Substitutions in a minibinder against a TIGR00725 family protein

The target was a TIGR00725 family protein.

Target sequence: MDRPYVAVIGAGQATPEQERVAERVGALLAEAGAVLVSGGRGGVMLASCRGAYERGGTTVGLLPGADRAEGNPFLTVALPTGMGELRNGLVARTADGLIAVGGGWGTLSEIGFAMRLGRPLAAVGSWTVSGPEAGLSYPTVETAEAAVSLVLRQLS

Starting binder sequence: SIVKRVTYRSKKYGLIVTIPADANEEIIAAALRGLNVKLLALRGGTVDEDDLEPVGEKDEEVRAN

The predicted pose of the binder on its target:
Amino acid sequence: MDRPYVAVIGAGQATPEQERVAERVGALLAEAGAVLVSGGRGGVMLASCRGAYERGGTTVGLLPGADRAEGNPFLTVALPTGMGELRNGLVARTADGLIAVGGGWGTLSEIGFAMRLGRPLAAVGSWTVSGPEAGLSYPTVETAEAAVSLVLRQLS
Amino acid sequence: SIVKRVTYRSKKYGLIVTIPADANEEIIAAALRGLNVKLLALRGGTVDEDDLEPVGEKDEEVRAN
Repeated sequence: MDRPYVAVIGAGQATPEQERVAERVGALLAEAGAVLVSGGRGGVMLASCRGAYERGGTTVGLLPGADRAEGNPFLTVALPTGMGELRNGLVARTADGLIAVGGGWGTLSEIGFAMRLGRPLAAVGSWTVSGPEAGLSYPTVETAEAAVSLVLRQLS
Repeated sequence: SIVKRVTYRSKKYGLIVTIPADANEEIIAAALRGLNVKLLALRGGTVDEDDLEPVGEKDEEVRAN
């Protein structure tokens, strides 16, 4: 079985609670043998990468600019895309599933890409979205454990 | 701790990725996945490991918390 790739998306400037949740998500993903996909910057991205890296997990950062130096220090793989905010679609496309922790409009864009691509998605304290068509929803859960379990179950 | 990293460039496409010097199969596969998602989104084509050439090597400290 190939390793699942799970993106952790969310607030670029995380609250302490968002940091704790994101770090726990990263740790759980690493313990489950998943590869963490990230935009590779700060906030939720940094916290989740730290959680995974400290458990020996592989973290992949798809960076907006051309310079690896803009990535957080917990990236195993650093890929400077040079695409600015358009790299948000690459994060979703690289992932098999996604977990959103908080976040603003950038996170909403990644949720949109994830849903358009049919990727499993779980949210913790993030956007609640409803659309005009049936089947345009994703679960919101309360904990890192629930989010990771839900996404990984759908990828098994 | 200090992690030695190598920056690679795709000979065919010029794309850049940085990974640990002692990268295992999983890390190499993750790097190729990211590169190929970018290629597919922008212009088409694929990169395999044979297309990567080293272009830089650095010792970098990875901080825990």

All structures and binding outcomes described here were predicted computationally, and none was measured in an experiment.

The first mutant carried the binder substitutions I19Y and V62M, and it ranked far lower than the starting design, which remained the reference (the best design so far, on which each mutant was built). I19, in the binder's second strand, had packed against target V77, and V62, in its third strand, against target Y53 and F74. The mutant could not be placed reliably on the target. Larger side chains may have crowded either site, but their effects could not be separated.

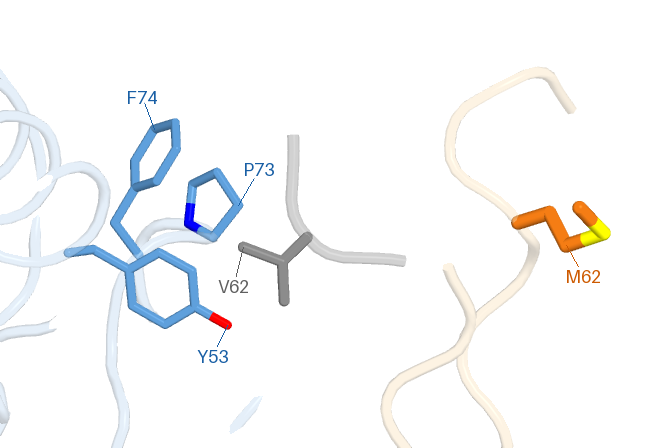
V62M overlaid on the reference pose near target Y53, P73 and F74, with the old side chain gray, the new one orange and target residues blue. These views use one predicted model apiece and draw its polar contacts as dashes; the text follows the consensus of the predictions, so the two can differ.

With E26Q and V37S, both in the binder's helix, the modelled interaction got much weaker. E26 had formed a salt bridge with target R3 and a hydrogen bond with target T58, while V37 had rested on target L90, R93 and T94. Glutamine lacks glutamate's charge, and serine offers little nonpolar surface, so either could have been costly. There was no dependable pose to show which.

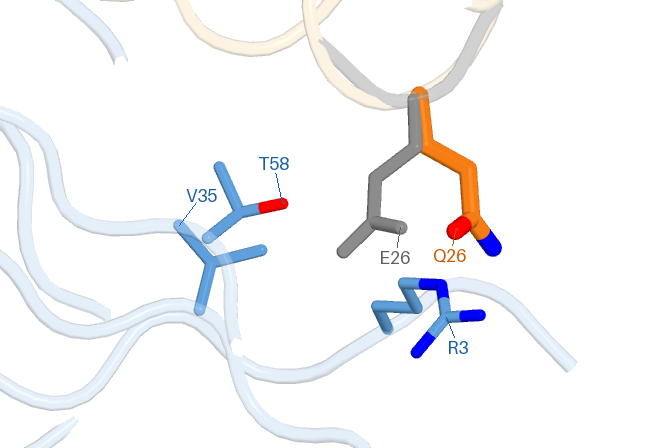
E26Q overlaid on the reference pose, beside target R3, V35 and T58.

Pairing A29L with N65W left predicted affinity about unchanged, and neither was kept. Helix position 29 only grazed target Y5, as alanine or as leucine. At the binder's C-terminus, N65 had packed on target R50 and made a backbone hydrogen bond to target E54, whereas the tryptophan simply lay against E54. The exchange was apparently about even.

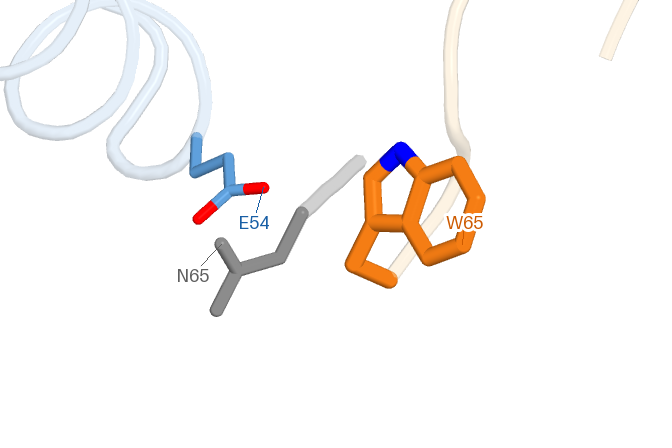
N65W next to target E54, with the reference binder overlaid on the mutant's pose.

The I19Q and E26Q mutant ranked far below the reference and had no trustworthy pose. It put a polar amide where isoleucine had met target V77, and it again removed the charge that paired with target R3. Both binder positions had now figured in repeated large losses, though never alone.

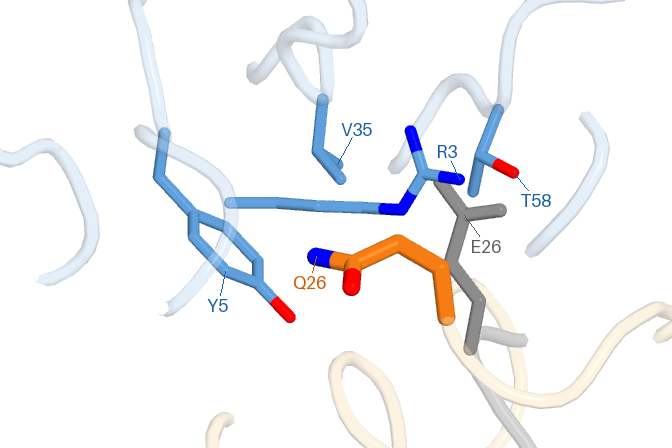
E26Q on the reference pose, among target R3, Y5, V35 and T58.

When A29L was combined with R33K, predicted affinity fell sharply. R33, in the binder's helix, had packed on target Y5 and T94, hydrogen-bonded to the T94 backbone and formed a salt bridge with target D96. The mutant's own contacts were uncertain, but A29L had been tolerated earlier, making R33K the likelier cause. Lysine keeps the positive charge but lacks arginine's flat guanidinium group, which can donate hydrogen bonds across a broad edge.

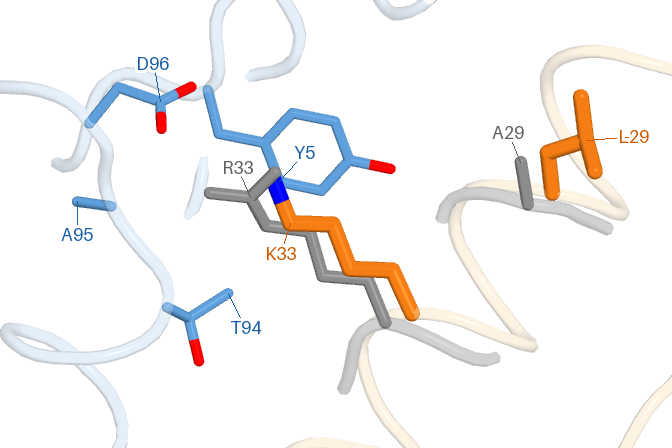
R33K and A29L with target Y5, T94, A95 and D96.

V62L with N65Y ranked about level with the reference, which stayed in place. Leucine at binder position 62 still met target Y53 but traded target F74 for P73. The tyrosine at 65 kept the packing on target R50 and reached F74, while the hydrogen bond to target E54 disappeared. This end of the binder seemed able to rearrange at little net cost.

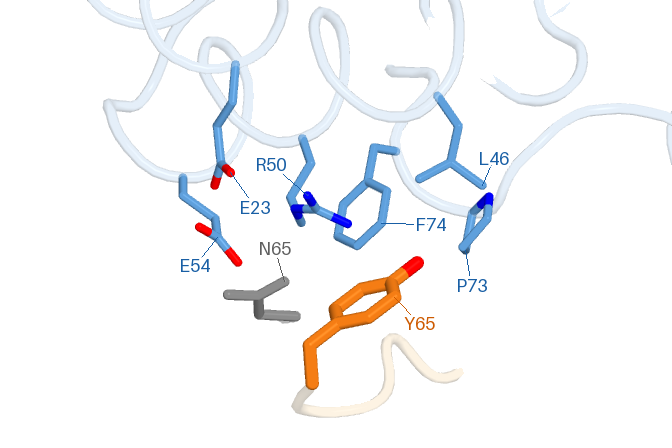
N65Y with nearby target residues, including R50, E54, P73 and F74.

I27L and A64K together made the modelled interaction weaker. In the binder's helix, I27 had leaned on target T76, and the leucine turned to target T58 and V77 instead. Binder P20 also lost its contact with T76, and binder E26 its hydrogen bond to T58. Position 64 lay against target E54 before and after. The disturbance clustered around position 27, suggesting that side-chain shape mattered there, although the lysine could have contributed.

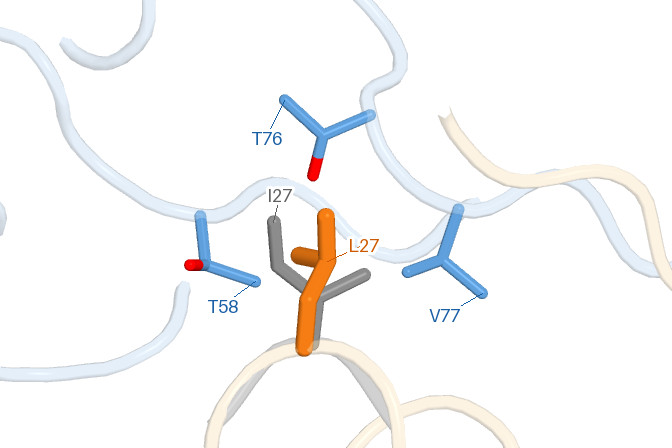
I27L beside target T58, T76 and V77.

The next mutant, A30L with R63F, ranked far lower. Binder A30 had sat against target Y5 and hydrogen-bonded to it through its backbone, whereas R63, in the binder's terminal loop, had only brushed target F74. No reliable pose emerged. One plausible reading is that the helix approached the target too closely at position 30 to admit a leucine.

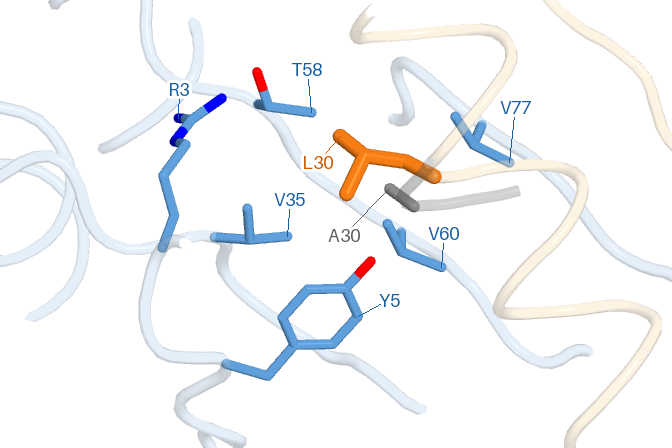
A30L amid target R3, Y5, V35, T58, V60 and V77.

With T18V and A64L, predicted affinity rose, and this mutant became the reference. Like the threonine, V18 packed on target R68 and joined the binder's second strand to target A78 through a backbone-to-backbone hydrogen bond. L64 kept the contact with target E54 and extended to the target's aromatic Y53 and F74. Binder R5 also moved a hydrogen bond from the backbone of target T76 to that of P73. The added hydrophobic packing is an attractive explanation, but the gain belonged to the pair.

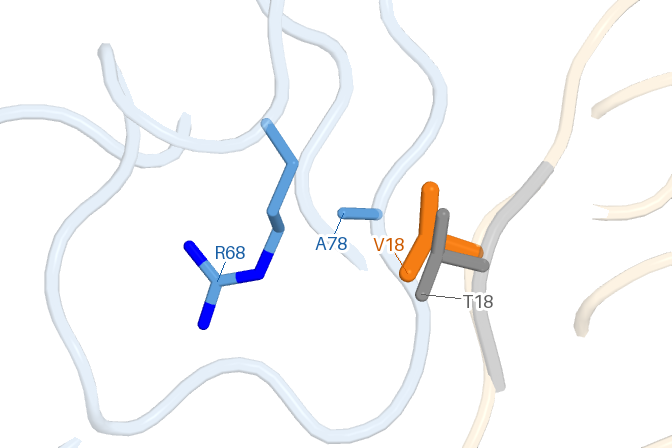
T18V alongside target R68 and A78.

R33L, made alone, left the modelled interaction far weaker, with no dependable placement on the target. Leucine could supply neither the salt bridge to target D96 nor the hydrogen bond to the backbone of target T94. Taken with the earlier lysine mutant, this suggested that the site needed arginine's particular combination of reach, charge and hydrogen bonding.

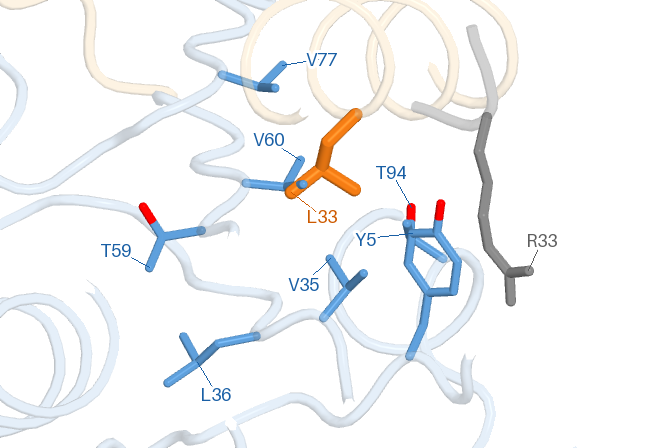
R33L overlaid on the reference pose, with target residues including Y5, V35, V60 and T94.

The G34A and V55I mutant ranked higher, and both substitutions were carried forward. G34, in the binder's helix, had lightly touched target L79, and alanine came within grazing distance of target V60, L62 and T94 as well. Position 55, in the third strand, had no persistent target contact in either form. Alanine favors helices more than glycine does and may also have filled a small gap, though its effect was not isolated. The gain came despite the loss of binder R5's hydrogen bond to target L75, binder V17's packing on target L79 and binder E60's salt bridge with target R68.

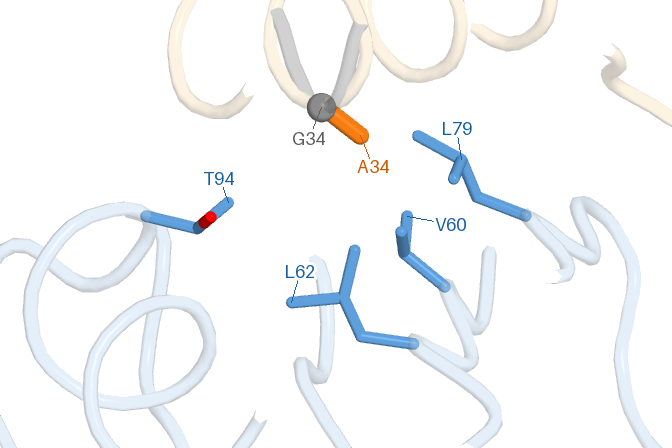
G34A facing target V60, L62, L79 and T94.

Introducing R5W and V18F made predicted affinity fall steeply. In the binder's first strand, tryptophan packed on target R68, removing a like-charge encounter but also the hydrogen bond to target P73. F18 kept the valine's contacts and added packing on target A78 and P80. Elsewhere, however, binder I19 left target V77, binder V62 left target F74, and binder N65 lost its hydrogen bond to target E54. The bulky rings may have gained local contact at the expense of the wider fit.

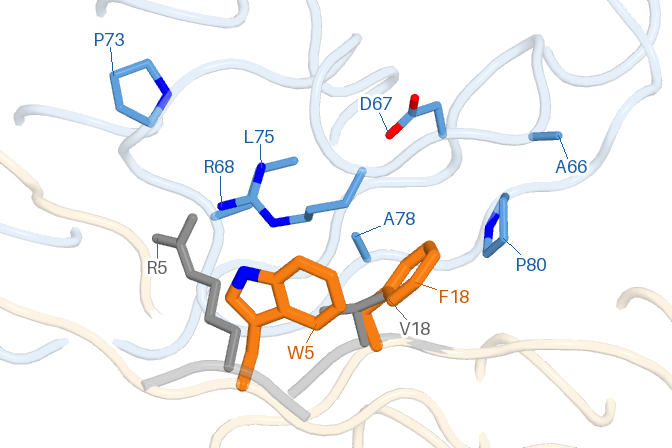
V18F and R5W with target residues including R68, P73, A78 and P80.

I16V with I27Y ranked far lower, and its pose was too uncertain to interpret. In the reference, binder I16 rested on target P80 and binder I27 on target T76. Valine shortened the first side chain, and tyrosine greatly enlarged the second. A tight fit at position 27 would agree with the earlier leucine mutant, but lost packing at 16 could also have mattered.

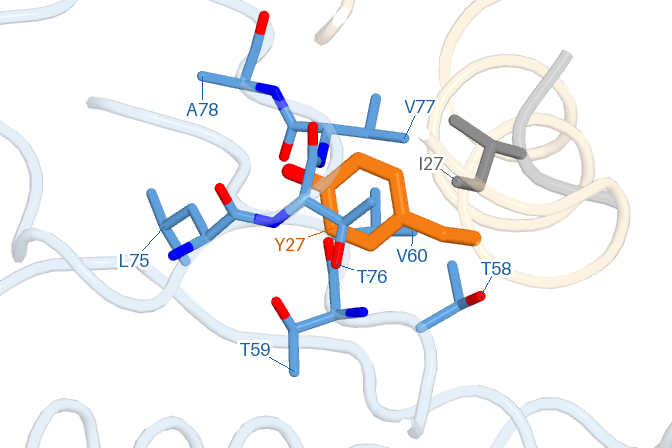
I27Y on the reference pose, near target T58, V60, T76 and V77.

The single substitution V18Q made the modelled interaction weaker. Glutamine preserved both the packing on target R68 and the backbone bond to target A78, and some contacts even returned elsewhere, including binder V17 on target L79. The contacts therefore did not explain the loss. Valine and threonine are both branched at the beta carbon, which suits a strand, so glutamine may have supported this one less well.

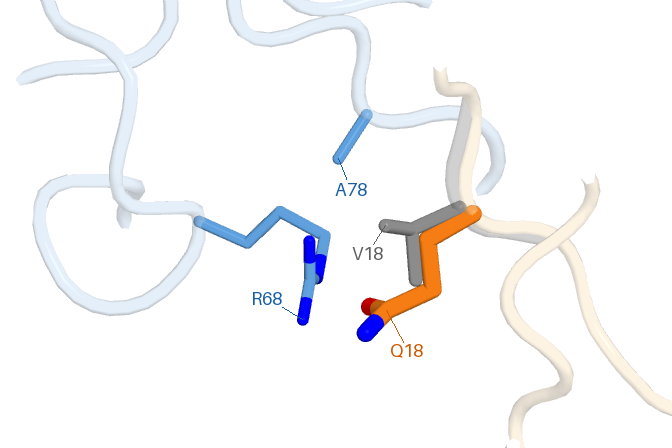
V18Q alongside target R68 and A78.

For A29W with V37L, predicted affinity fell. Even tryptophan at binder position 29 only skimmed target Y5. V37 had packed on target R93 and T94, while leucine retained only T94. That loss pointed tentatively to position 37, where a longer side chain did not cover more of the target helix.

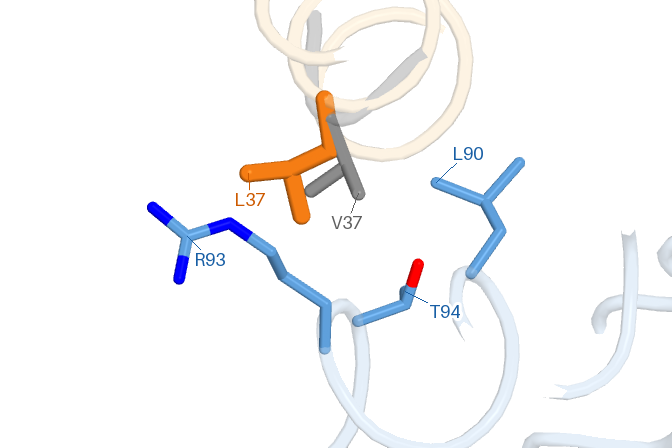
V37L opposite target L90, R93 and T94.

Combining I19Q and I27L gave a mutant that ranked far lower. Q19 made only glancing contact with target T76 and V77, where isoleucine had packed on V77, and L27 again shifted from target T76 to T58 and V77. Binder P20 and A31 lost their packing on target T76 and V77, respectively. Together the substitutions appeared to loosen the nonpolar cluster around this stretch of the target.

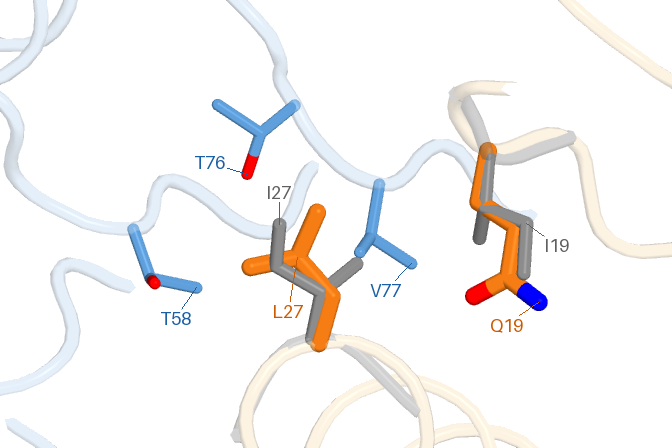
I27L and I19Q around target T58, T76 and V77.

With R5Q and I16K, the modelled interaction became much weaker. Q5 avoided the like charge of target R68 but gave up the hydrogen bond to the backbone of target P73. K16 scarcely reached target L79 and P80, where isoleucine had packed on the proline, and binder L64 lost target Y53. A flexible, charged lysine is generally a poor partner for such nonpolar residues, and any relief of repulsion at position 5 was evidently outweighed.

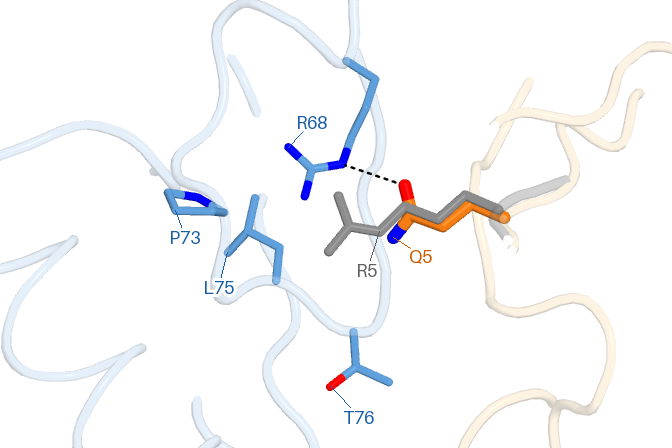
R5Q near target R68, P73, L75 and T76.

A29M and R63E made no appreciable difference to predicted affinity and were not retained. Before and after, binder position 29 only brushed target Y5, and position 63 only brushed target F74. Their place at the margin of the interface probably explains why even a charge reversal was tolerated.

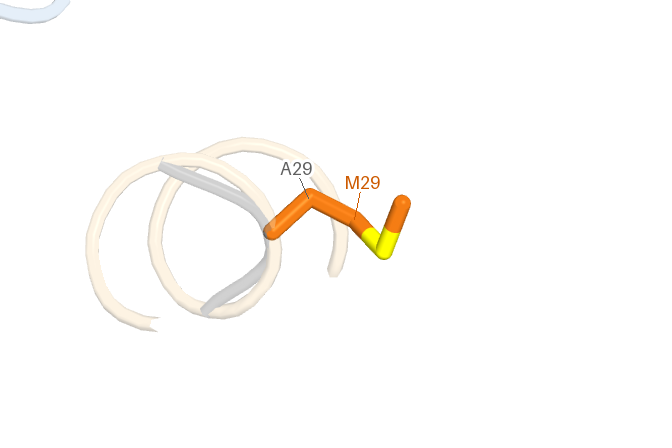
A29M, with no target residue near enough to be drawn.

The L15P mutant ranked higher and became the reference. Position 15, in the binder's second strand, had no lasting target contact as either residue. Elsewhere, binder R5 regained its hydrogen bond to the backbone of target L75, binder V17 its packing on target L79, and binder V37 its packing on target L90. Proline restricts the backbone and may have helped hold the following residues in their binding shape, an indirect effect that the contacts could not confirm.

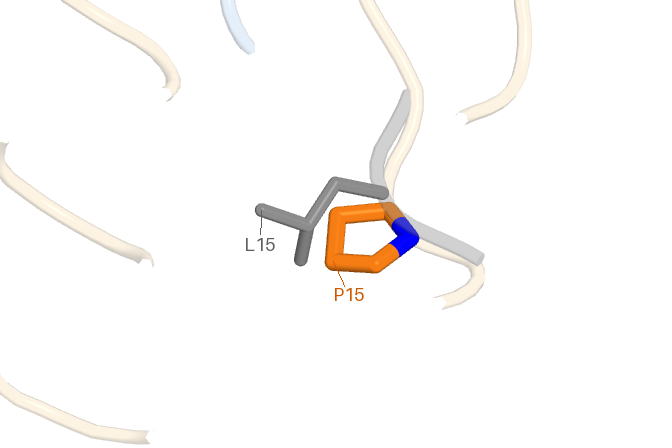
L15P, with no target residue within drawing distance.

This mutant was the best design overall. It carried L15P, T18V, G34A, V55I and A64L, ranked far higher than the starting design, and had a confidently predicted interface.

Final binder sequence: SIVKRVTYRSKKYGPIVVIPADANEEIIAAALRALNVKLLALRGGTVDEDDLEPIGEKDEEVRLN

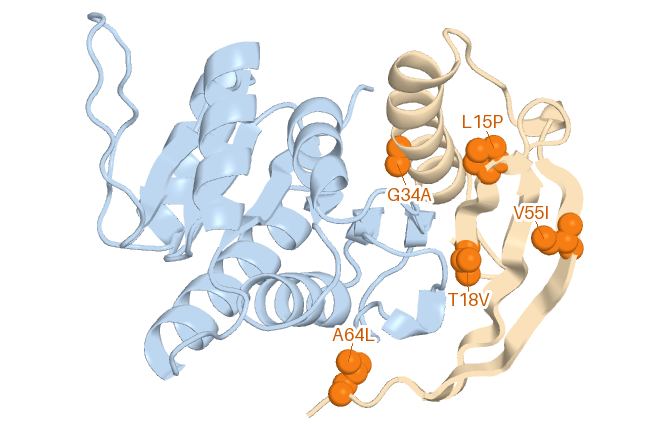
The whole final complex, with the target pale blue, the binder pale orange and the side chains that differ from the start as orange spheres.

Against this target, the predictions favored a binder strand that pairs with the backbone of target A78 and lays nonpolar side chains along target T76 to P80. Binder I16, V17, V18, I19 and P20 did this, preceded by proline at 15. Mutants that brought lysine, glutamine or a large aromatic residue into this strand all ranked lower, although most carried another substitution too.

In the binder's helix, the clearest preference was for arginine at 33, facing target Y5, T94 and D96. Paired substitutions suggested keeping glutamate at 26 for target R3, isoleucine at 27, small alanines at 30 and 34, and valine at 37 against the target helix. Binder L35, K38 and L42 covered target L79, T81, M83 and L90 but were never varied. Designs that removed the charge at 26 or 33, or added bulk at 27, 30 or 37, fared worse.

Beyond that core, the predictions favored hydrophobic side chains at binder positions 62 and 64, near target Y53 and F74, and gave no support for replacing binder R5 despite its closeness to target R68. Binder positions 29, 63 and 65 accepted quite different residues in several mutants, but offered no predicted gain.